Engineer: An aspartate offers its negative charge beside the nonpolar side chains of this site on the head-tail adaptor protein from Hyphomicrobiales. Our binder is a helical minibinder of 72 residues.

The target sequence is: MSGIGALRHRLTHQTPLEVPDGAGGVARSFISVDMLWGAVEEVSTAYGLGEDRPRAARVLRVTVRAPNTIAAGDRLIHAGRVLAVESIIDADGRGRFHRIRCSEEQA

The starting binder is: QNLSPVDLAERLIEILLDTLDKIREARRKRDAKAAEAAFRFFKGVADGHPARLARLYEIARLTFEKTAKALQ

Computed backbone of the complex, before any changes:
């Protein structure tokens, strides 16, 4: 279940912004700046080979059309879940699609 | 009235979101001049509010450039 025909998941693109907190410091908050359609593919959590990793992190690959404004450090909201954007590459070698590596944080 | 730093930041975010809406509407209407006018307005506002707003400016710029390219 992969490929361009799976660009059917609704995604909200959020970007972080440092906002003054009124006490001489800043607070970071995320603002929603766009909606786009994408493909979402889960990458299995690696438990093999005796490696102990926090079990709370899921890795996902998201494919969206280029151009877009998504950058590392942004978030994609998928069905109420928060996906942290880690990296972005040209998925098709022709500059029409981006493949975005995301992690889902667990509370 | 003077705005607190928090209120000013919220106002600038509202202006960004309004700018993005205007650029997207201009794209739907195929009105390149309206898209440019919206971006130029935001650029003027952003130039008065330095580095912590650089990301907002980048988003507005890229959204405008995407729209301008689509309307060529």
């Amino acid at each position: 279940m992969s490929g361009i025909g799976a660009l059917r998941h609704r995604l909200t693109h959020q970007t972080p912004l440092e906002v003054p907190d009124g006490a001489g410091g800043v607070a970071r908050s995320f603002i929603s700046v766009d909606m786009l359609w994408g493909a979402v593919e889960e990458v299995s959590t690696a438990y093999g080979l005796g490696e102990d990793r926090p079990r709370a992190a899921r890795v996902l690959r998201v494919t969206v059309r280029a151009p877009n404004t998504i950058a590392a450090g942004d978030r994609l909201i998928h069905a109420g879940r928060v996906l942290a954007v880690e990296s972005i590459i040209d998925a098709d070698g022709r500059g029409r699609f981006h493949r975005i590596r995301c992690s889902e944080e667990q509370a | 009235q003077n705005l607190s730093p928090v209120d000013l930041a919220e106002r600038l975010i509202e202006i960004l979101l309004d700018t993005l809406d205007k650029i997207r509407e201009a794209r739907r209407k195929r009105d390149a001049k309206a898209a440019e006018a919206a971006f130029r307005f935001f650029k003027g506002v952003a130039d008065g509010h330095p580095a912590r707003l650089a990301r907002l400016y980048e988003i507005a710029r890229l959204t405008f450039e995407k729209t301008a390219k689509a309307l060529q």

Analyst: That is target Asp74, which pairs with binder Arg55. Binder helices 1 and 3 form the interface. All structures and binding effects here are computed, not measured, and may be mistaken. Each mutant is compared with the template, the best binder so far.

Engineer: Take alanine 51 to glycine, arginine 52 to phenylalanine and alanine 68 to methionine. Only Arg52 has a steady contact, with target Pro20. Could these replacements tighten the hold?

Analyst: No, the predicted hold is far looser. No reliable pose emerges, and the blame cannot be divided among the three.

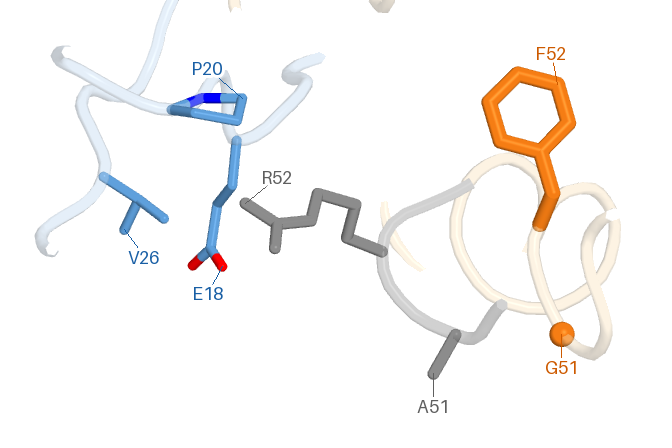
Arginine 52 to phenylalanine and alanine 51 to glycine are overlaid on the template pose, with old side chains gray, new ones orange, and target Glu18, Pro20 and Val26 blue. Each close-up shows one of several predicted models, with close polar atoms joined by dashes; the text goes by what most predictions agree on, which may be fewer bonds.

Engineer: Arg55 also hydrogen bonds to target Thr15 and the Thr69 backbone. Leu56 rests against target Leu17, and Thr63 grazes target Thr69. Does combining arginine 55 to phenylalanine, leucine 56 to glutamine and threonine 63 to tyrosine hurt binding?

Analyst: Yes, it badly hurts predicted binding. The new contacts are uncertain, but the mutant plausibly gives up both a polar anchor and a hydrophobic contact.

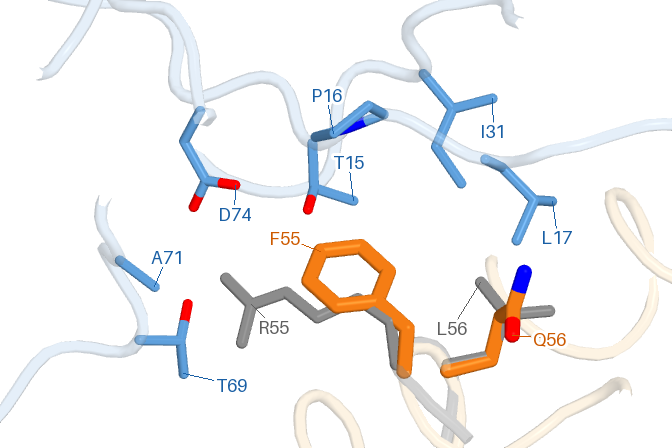
Arginine 55 to phenylalanine and leucine 56 to glutamine are overlaid near target Thr15, Leu17, Thr69 and Asp74.

Engineer: On helix 1, Arg24 forms a salt bridge with target Asp34 and a hydrogen bond to the target's Val33 backbone. After arginine 24 to tryptophan, is binding more or less avid?

Analyst: Far less avid, the predictions suggest, with no dependable placement. Tryptophan is rigid and neutral, so the missing charge is a likely cause.

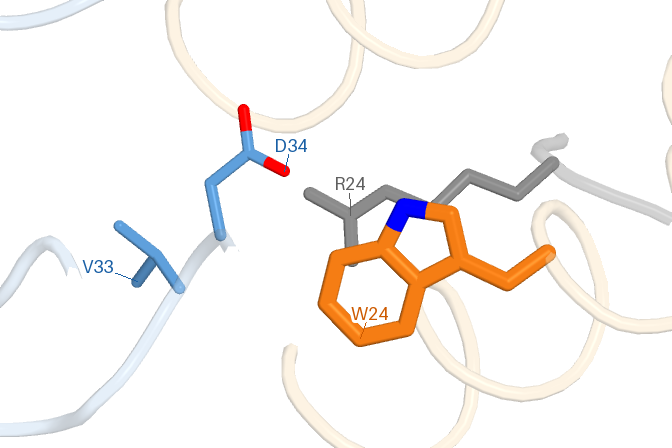
Arginine 24 to tryptophan appears with target Val33 and Asp34.

Engineer: What does arginine 24 to asparagine do to binding?

Analyst: It greatly weakens predicted binding, and the pose is again unresolved. Asparagine can donate hydrogen bonds, but it is uncharged and probably too short to stand in for arginine.

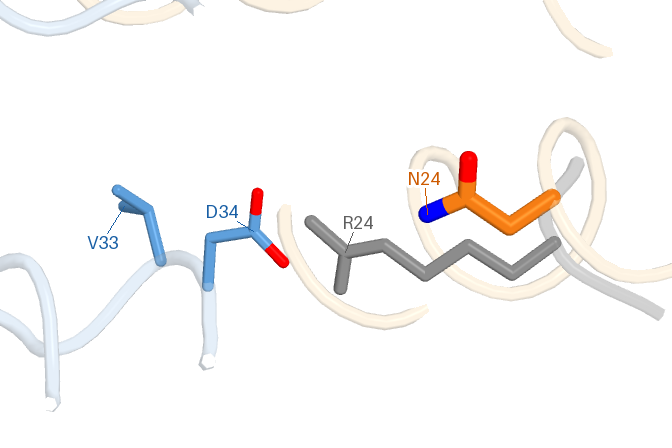
Arginine 24 to asparagine appears with target Val33 and Asp34.

Engineer: Val6, early in helix 1, lies against the target loop at Pro20 and Asp21. Could valine 6 to phenylalanine give a tighter hold?

Analyst: No, the modelled hold is looser. The ring keeps both partners and adds target Val19, so the contacts do not explain the loss.

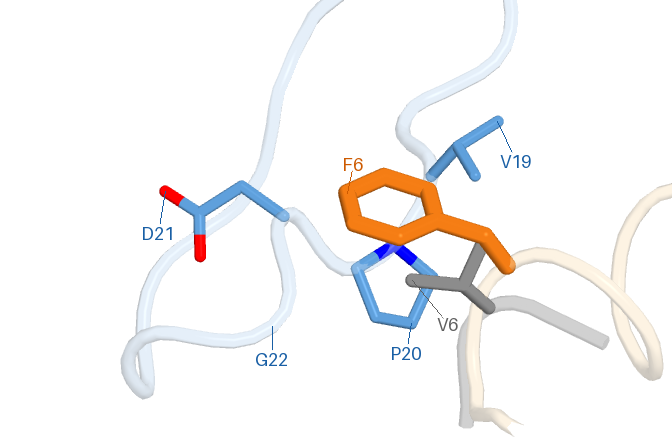
Valine 6 to phenylalanine is shown with target Val19, Pro20 and Asp21.

Engineer: Does threonine 63 to glutamine hurt, where helix 3 only brushes target Thr69?

Analyst: Yes, computed binding suffers heavily, and no clear pose remains. So faint a contact hardly explains that, though a longer side chain may lack room.

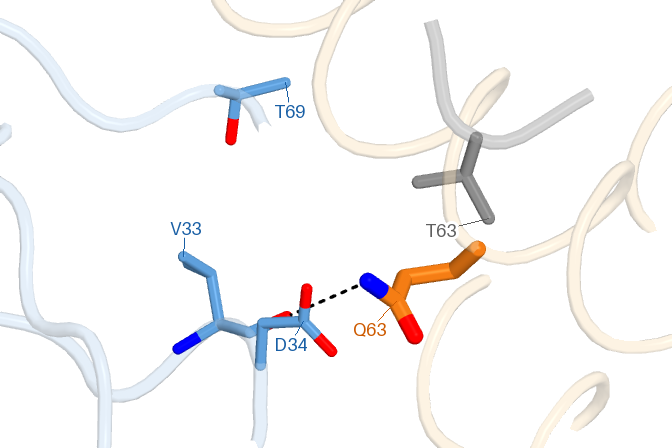
Threonine 63 to glutamine is shown with target Val33, Asp34 and Thr69.

Engineer: Consider arginine 24 to glutamate, leucine 56 to lysine and isoleucine 59 to methionine. On the target, the arginine holds Val33 and Asp34, the leucine meets Leu17, and the isoleucine covers Thr15 and Val33. Is this mutant more or less avid?

Analyst: Much less avid, by prediction, and it cannot be placed reliably. Glutamate could repel target Asp34, and lysine brings charge to a nonpolar contact, but neither effect is isolated.

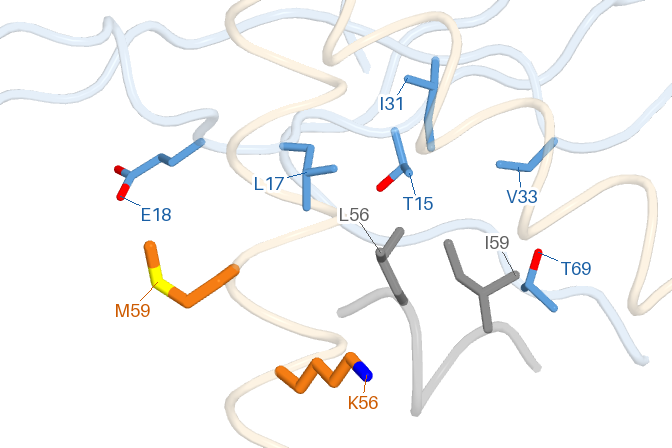
Isoleucine 59 to methionine and leucine 56 to lysine are overlaid near target Thr15, Leu17 and Val33.

Engineer: What does arginine 55 to methionine do alone, given the arginine's bonds to target Thr15, Thr69 and Asp74?

Analyst: It sharply weakens modelled binding, leaving the pose in doubt. Methionine is long and flexible too, which suggests that arginine's charged, hydrogen-bonding tip is what matters.

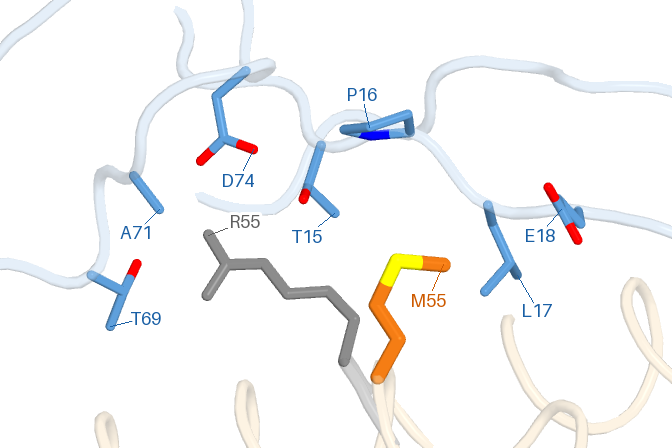
Arginine 55 to methionine is overlaid near target Thr15, Thr69 and Asp74.

Engineer: On helix 3, Arg52 meets target Pro20, Lys66 meets target Pro67, and Lys69 has no steady partner. Could arginine 52 to phenylalanine, lysine 66 to serine and lysine 69 to alanine tighten the hold?

Analyst: No, a far looser hold is expected, without a trustworthy pose. Three positive charges go at once, and this mutant cannot tell us which replacement matters.

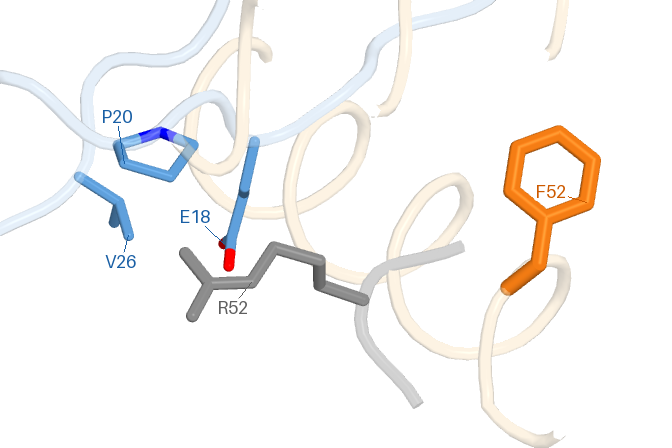
Arginine 52 to phenylalanine is overlaid near target Glu18, Pro20 and Val26.

Engineer: Does lysine 66 to serine by itself, beside target Pro67, hurt binding?

Analyst: No, it greatly helps predicted binding, and this mutant becomes the template. Ser66 still touches target Pro67, so that contact alone does not explain the gain; perhaps a small side chain fits more easily there. The previous loss now points to the other two replacements.

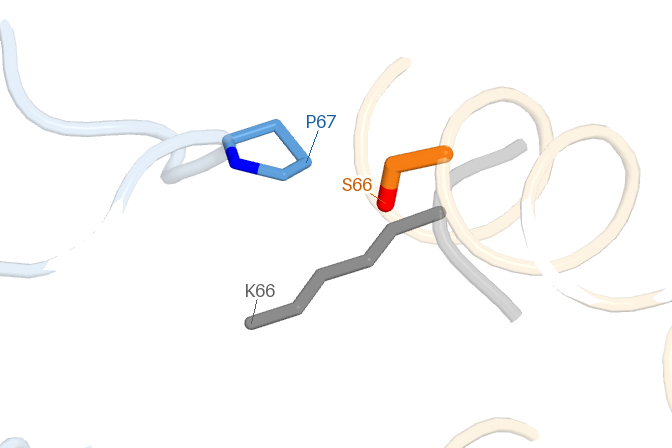
Lysine 66 to serine appears with target Pro67.

Engineer: In this template, Arg52 lies against target Glu18 as well as Pro20. After arginine 52 to phenylalanine alone, is binding more or less avid?

Analyst: Far less avid in the predictions, with no settled pose. A ring could cover proline, but it probably suits the acidic neighbor less well. This replacement may account for both earlier losses that include it.

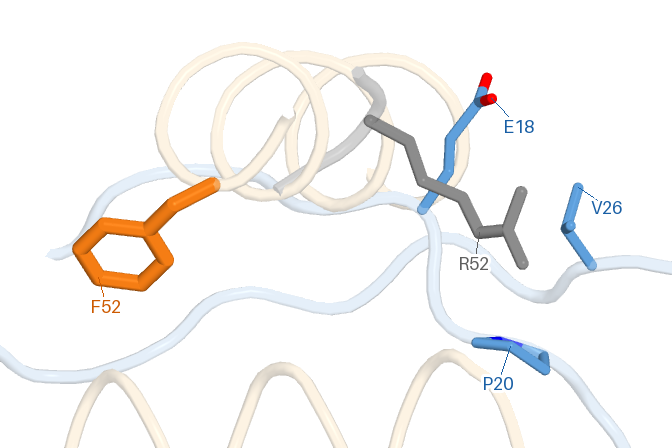
Arginine 52 to phenylalanine is overlaid beside target Glu18, Pro20 and Val26.

Engineer: Arg24 and Arg55 keep their salt bridges, Arg55 now also leans on target Leu17, and Leu62 skims target Thr69. What do arginine 24 to tyrosine, arginine 55 to serine and leucine 62 to proline do?

Analyst: They severely weaken computed binding, and the new contacts cannot be assigned. Both bridging charges are gone, and proline may distort helix 3.

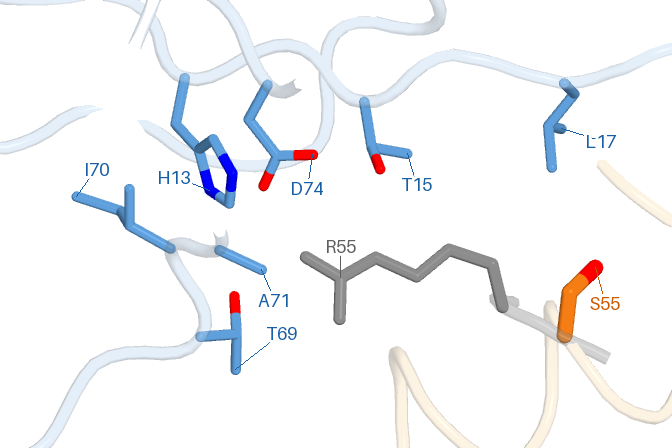
Arginine 55 to serine is overlaid near target Thr15, Leu17, Thr69 and Asp74.

Engineer: Ile13 sits against target Leu17 and Ile31, Leu20 against target Val33, and Leu62 lightly against target Thr69. Could isoleucine 13 to valine, leucine 20 to valine and leucine 62 to glutamate tighten the hold?

Analyst: No, the predicted hold is much looser, with no convincing arrangement. The shorter side chains might leave gaps, or the new charge might be unwelcome.

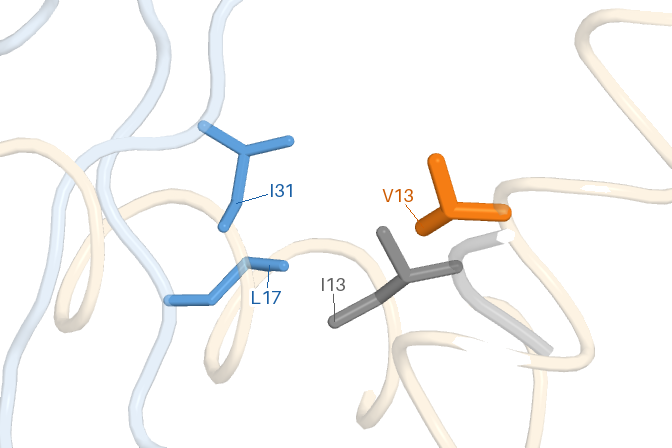
Isoleucine 13 to valine is overlaid near target Leu17 and Ile31.

Engineer: Do glycine 48 to glutamate, leucine 56 to valine and phenylalanine 64 to tyrosine hurt? Only Leu56 has a steady partner, target Leu17.

Analyst: Yes, modelled binding falls steeply. Val56 still reaches target Leu17, but binder Arg55 no longer does, and Glu48 and Tyr64 make no lasting contact. Packing may be poorer, although changes within the binder could also contribute.

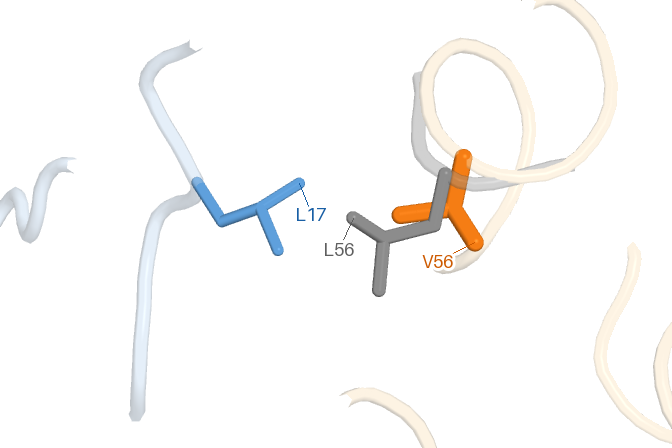
Leucine 56 to valine is shown with target Leu17.

Engineer: After isoleucine 13 to methionine, at the contact with target Leu17 and Ile31, is binding more or less avid?

Analyst: Much less avid, as computed. Met13 keeps only target Ile31, and binder Arg55 also loses target Leu17. Isoleucine's branched shape seems better at covering both nonpolar residues.

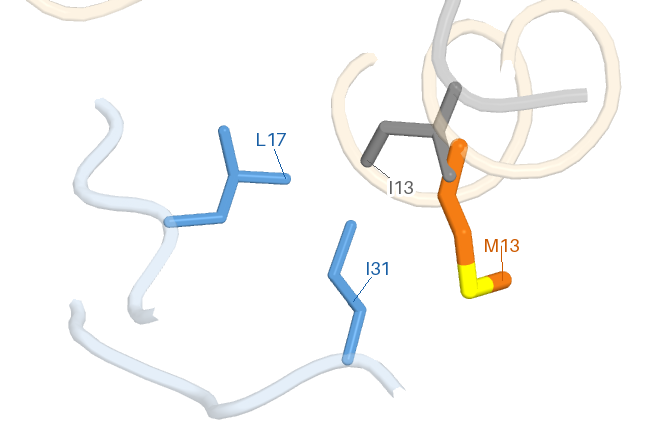
Isoleucine 13 to methionine is shown with target Leu17 and Ile31.

Engineer: What does leucine 56 to isoleucine do, also against target Leu17?

Analyst: It greatly weakens predicted binding, and no reliable pose results. The two are the same size, so shape is the likely issue. Isoleucine, like valine, branches next to the backbone, which may fit this helical position poorly.

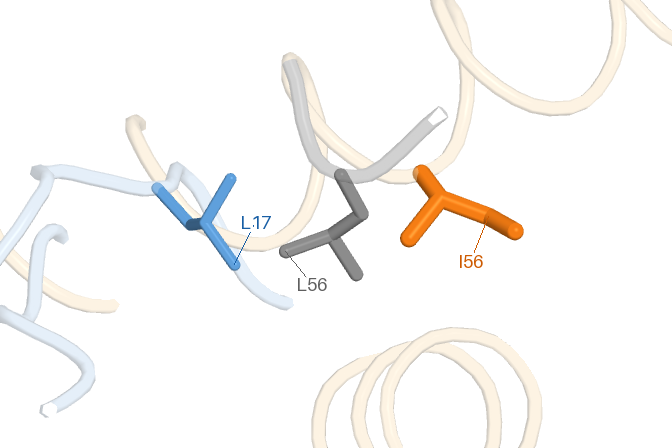
Leucine 56 to isoleucine is overlaid near target Leu17.

Engineer: Binder Asp7, Leu16 and Ala68 have no steady target contacts. Could aspartate 7 to glutamate, leucine 16 to phenylalanine and alanine 68 to methionine tighten the hold?

Analyst: Yes, a tighter hold is predicted, and all three join Ser66 in the template. Phe16 reaches target Val33, while Glu7 and Met68 find no regular partner. Binder Ala9 gains target Val19 and binder Leu56 gains target Ile31, though Arg55 loses target Leu17 and Ser66 loses target Pro67. The ring may extend the hydrophobic face, but no mutant tests it alone.

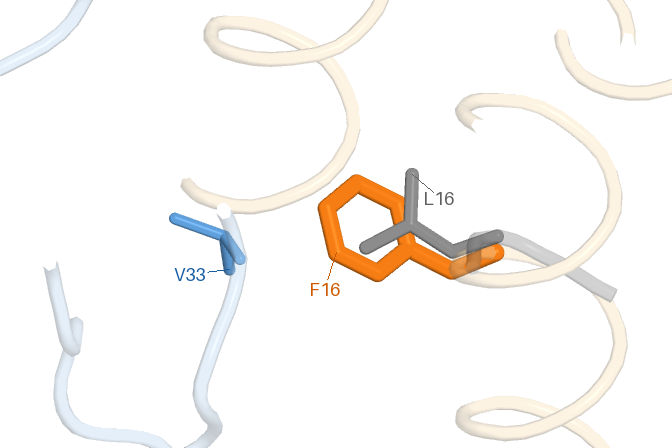
Leucine 16 to phenylalanine appears with target Val33.

Engineer: Now Val6 touches target Pro20, Leu20 just reaches target Val33, and Leu62 rests on target Thr69. Do valine 6 to alanine, leucine 20 to isoleucine and leucine 62 to histidine hurt?

Analyst: Yes, expected binding is far weaker. Ala6 keeps its partner, Ile20 has no steady one, and His62 spreads over target Pro67, Asn68 and Thr69. Reduced hydrophobic packing might outweigh the added contacts, but the effects are entangled.

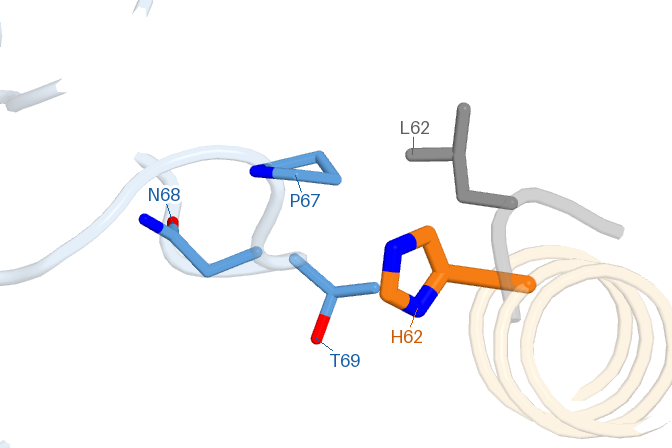
Leucine 62 to histidine appears with target Pro67, Asn68 and Thr69.

Engineer: Which design ranks highest overall?

Analyst: The template carrying aspartate 7 to glutamate, leucine 16 to phenylalanine, lysine 66 to serine and alanine 68 to methionine. It is predicted to bind far better than the start, with a confidently modelled interface.

Its sequence is: QNLSPVELAERLIEIFLDTLDKIREARRKRDAKAAEAAFRFFKGVADGHPARLARLYEIARLTFESTMKALQ

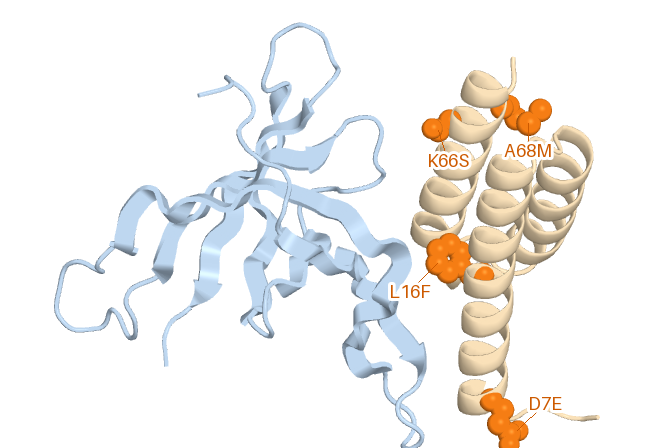
The whole final complex shows the target in pale blue, the binder in pale orange, and side chains that differ from the start as orange spheres.

Engineer: What does this target want from a binder?

Analyst: The predictions favor three binder arginines. Arg24 bonds to target Asp34 and the Val33 backbone, Arg55 links target Asp74, Thr15 and the Thr69 backbone, and Arg52 lies on target Pro20.

They also favor closely fitted nonpolar side chains: Ile13 and Leu56 over target Leu17 and Ile31, and Val6 at target Pro20. Ile59 and Leu62 cover target Thr69, though neither is tested alone. Small serine is preferred to lysine at binder position 66, and Phe16 against target Val33 is favored in company with Glu7 and Met68.

The predictions argue against neutral replacements for those arginines, extra bulk at binder positions 6 and 63, and reshaping positions 13 and 56, where even a similar hydrophobic side chain is costly.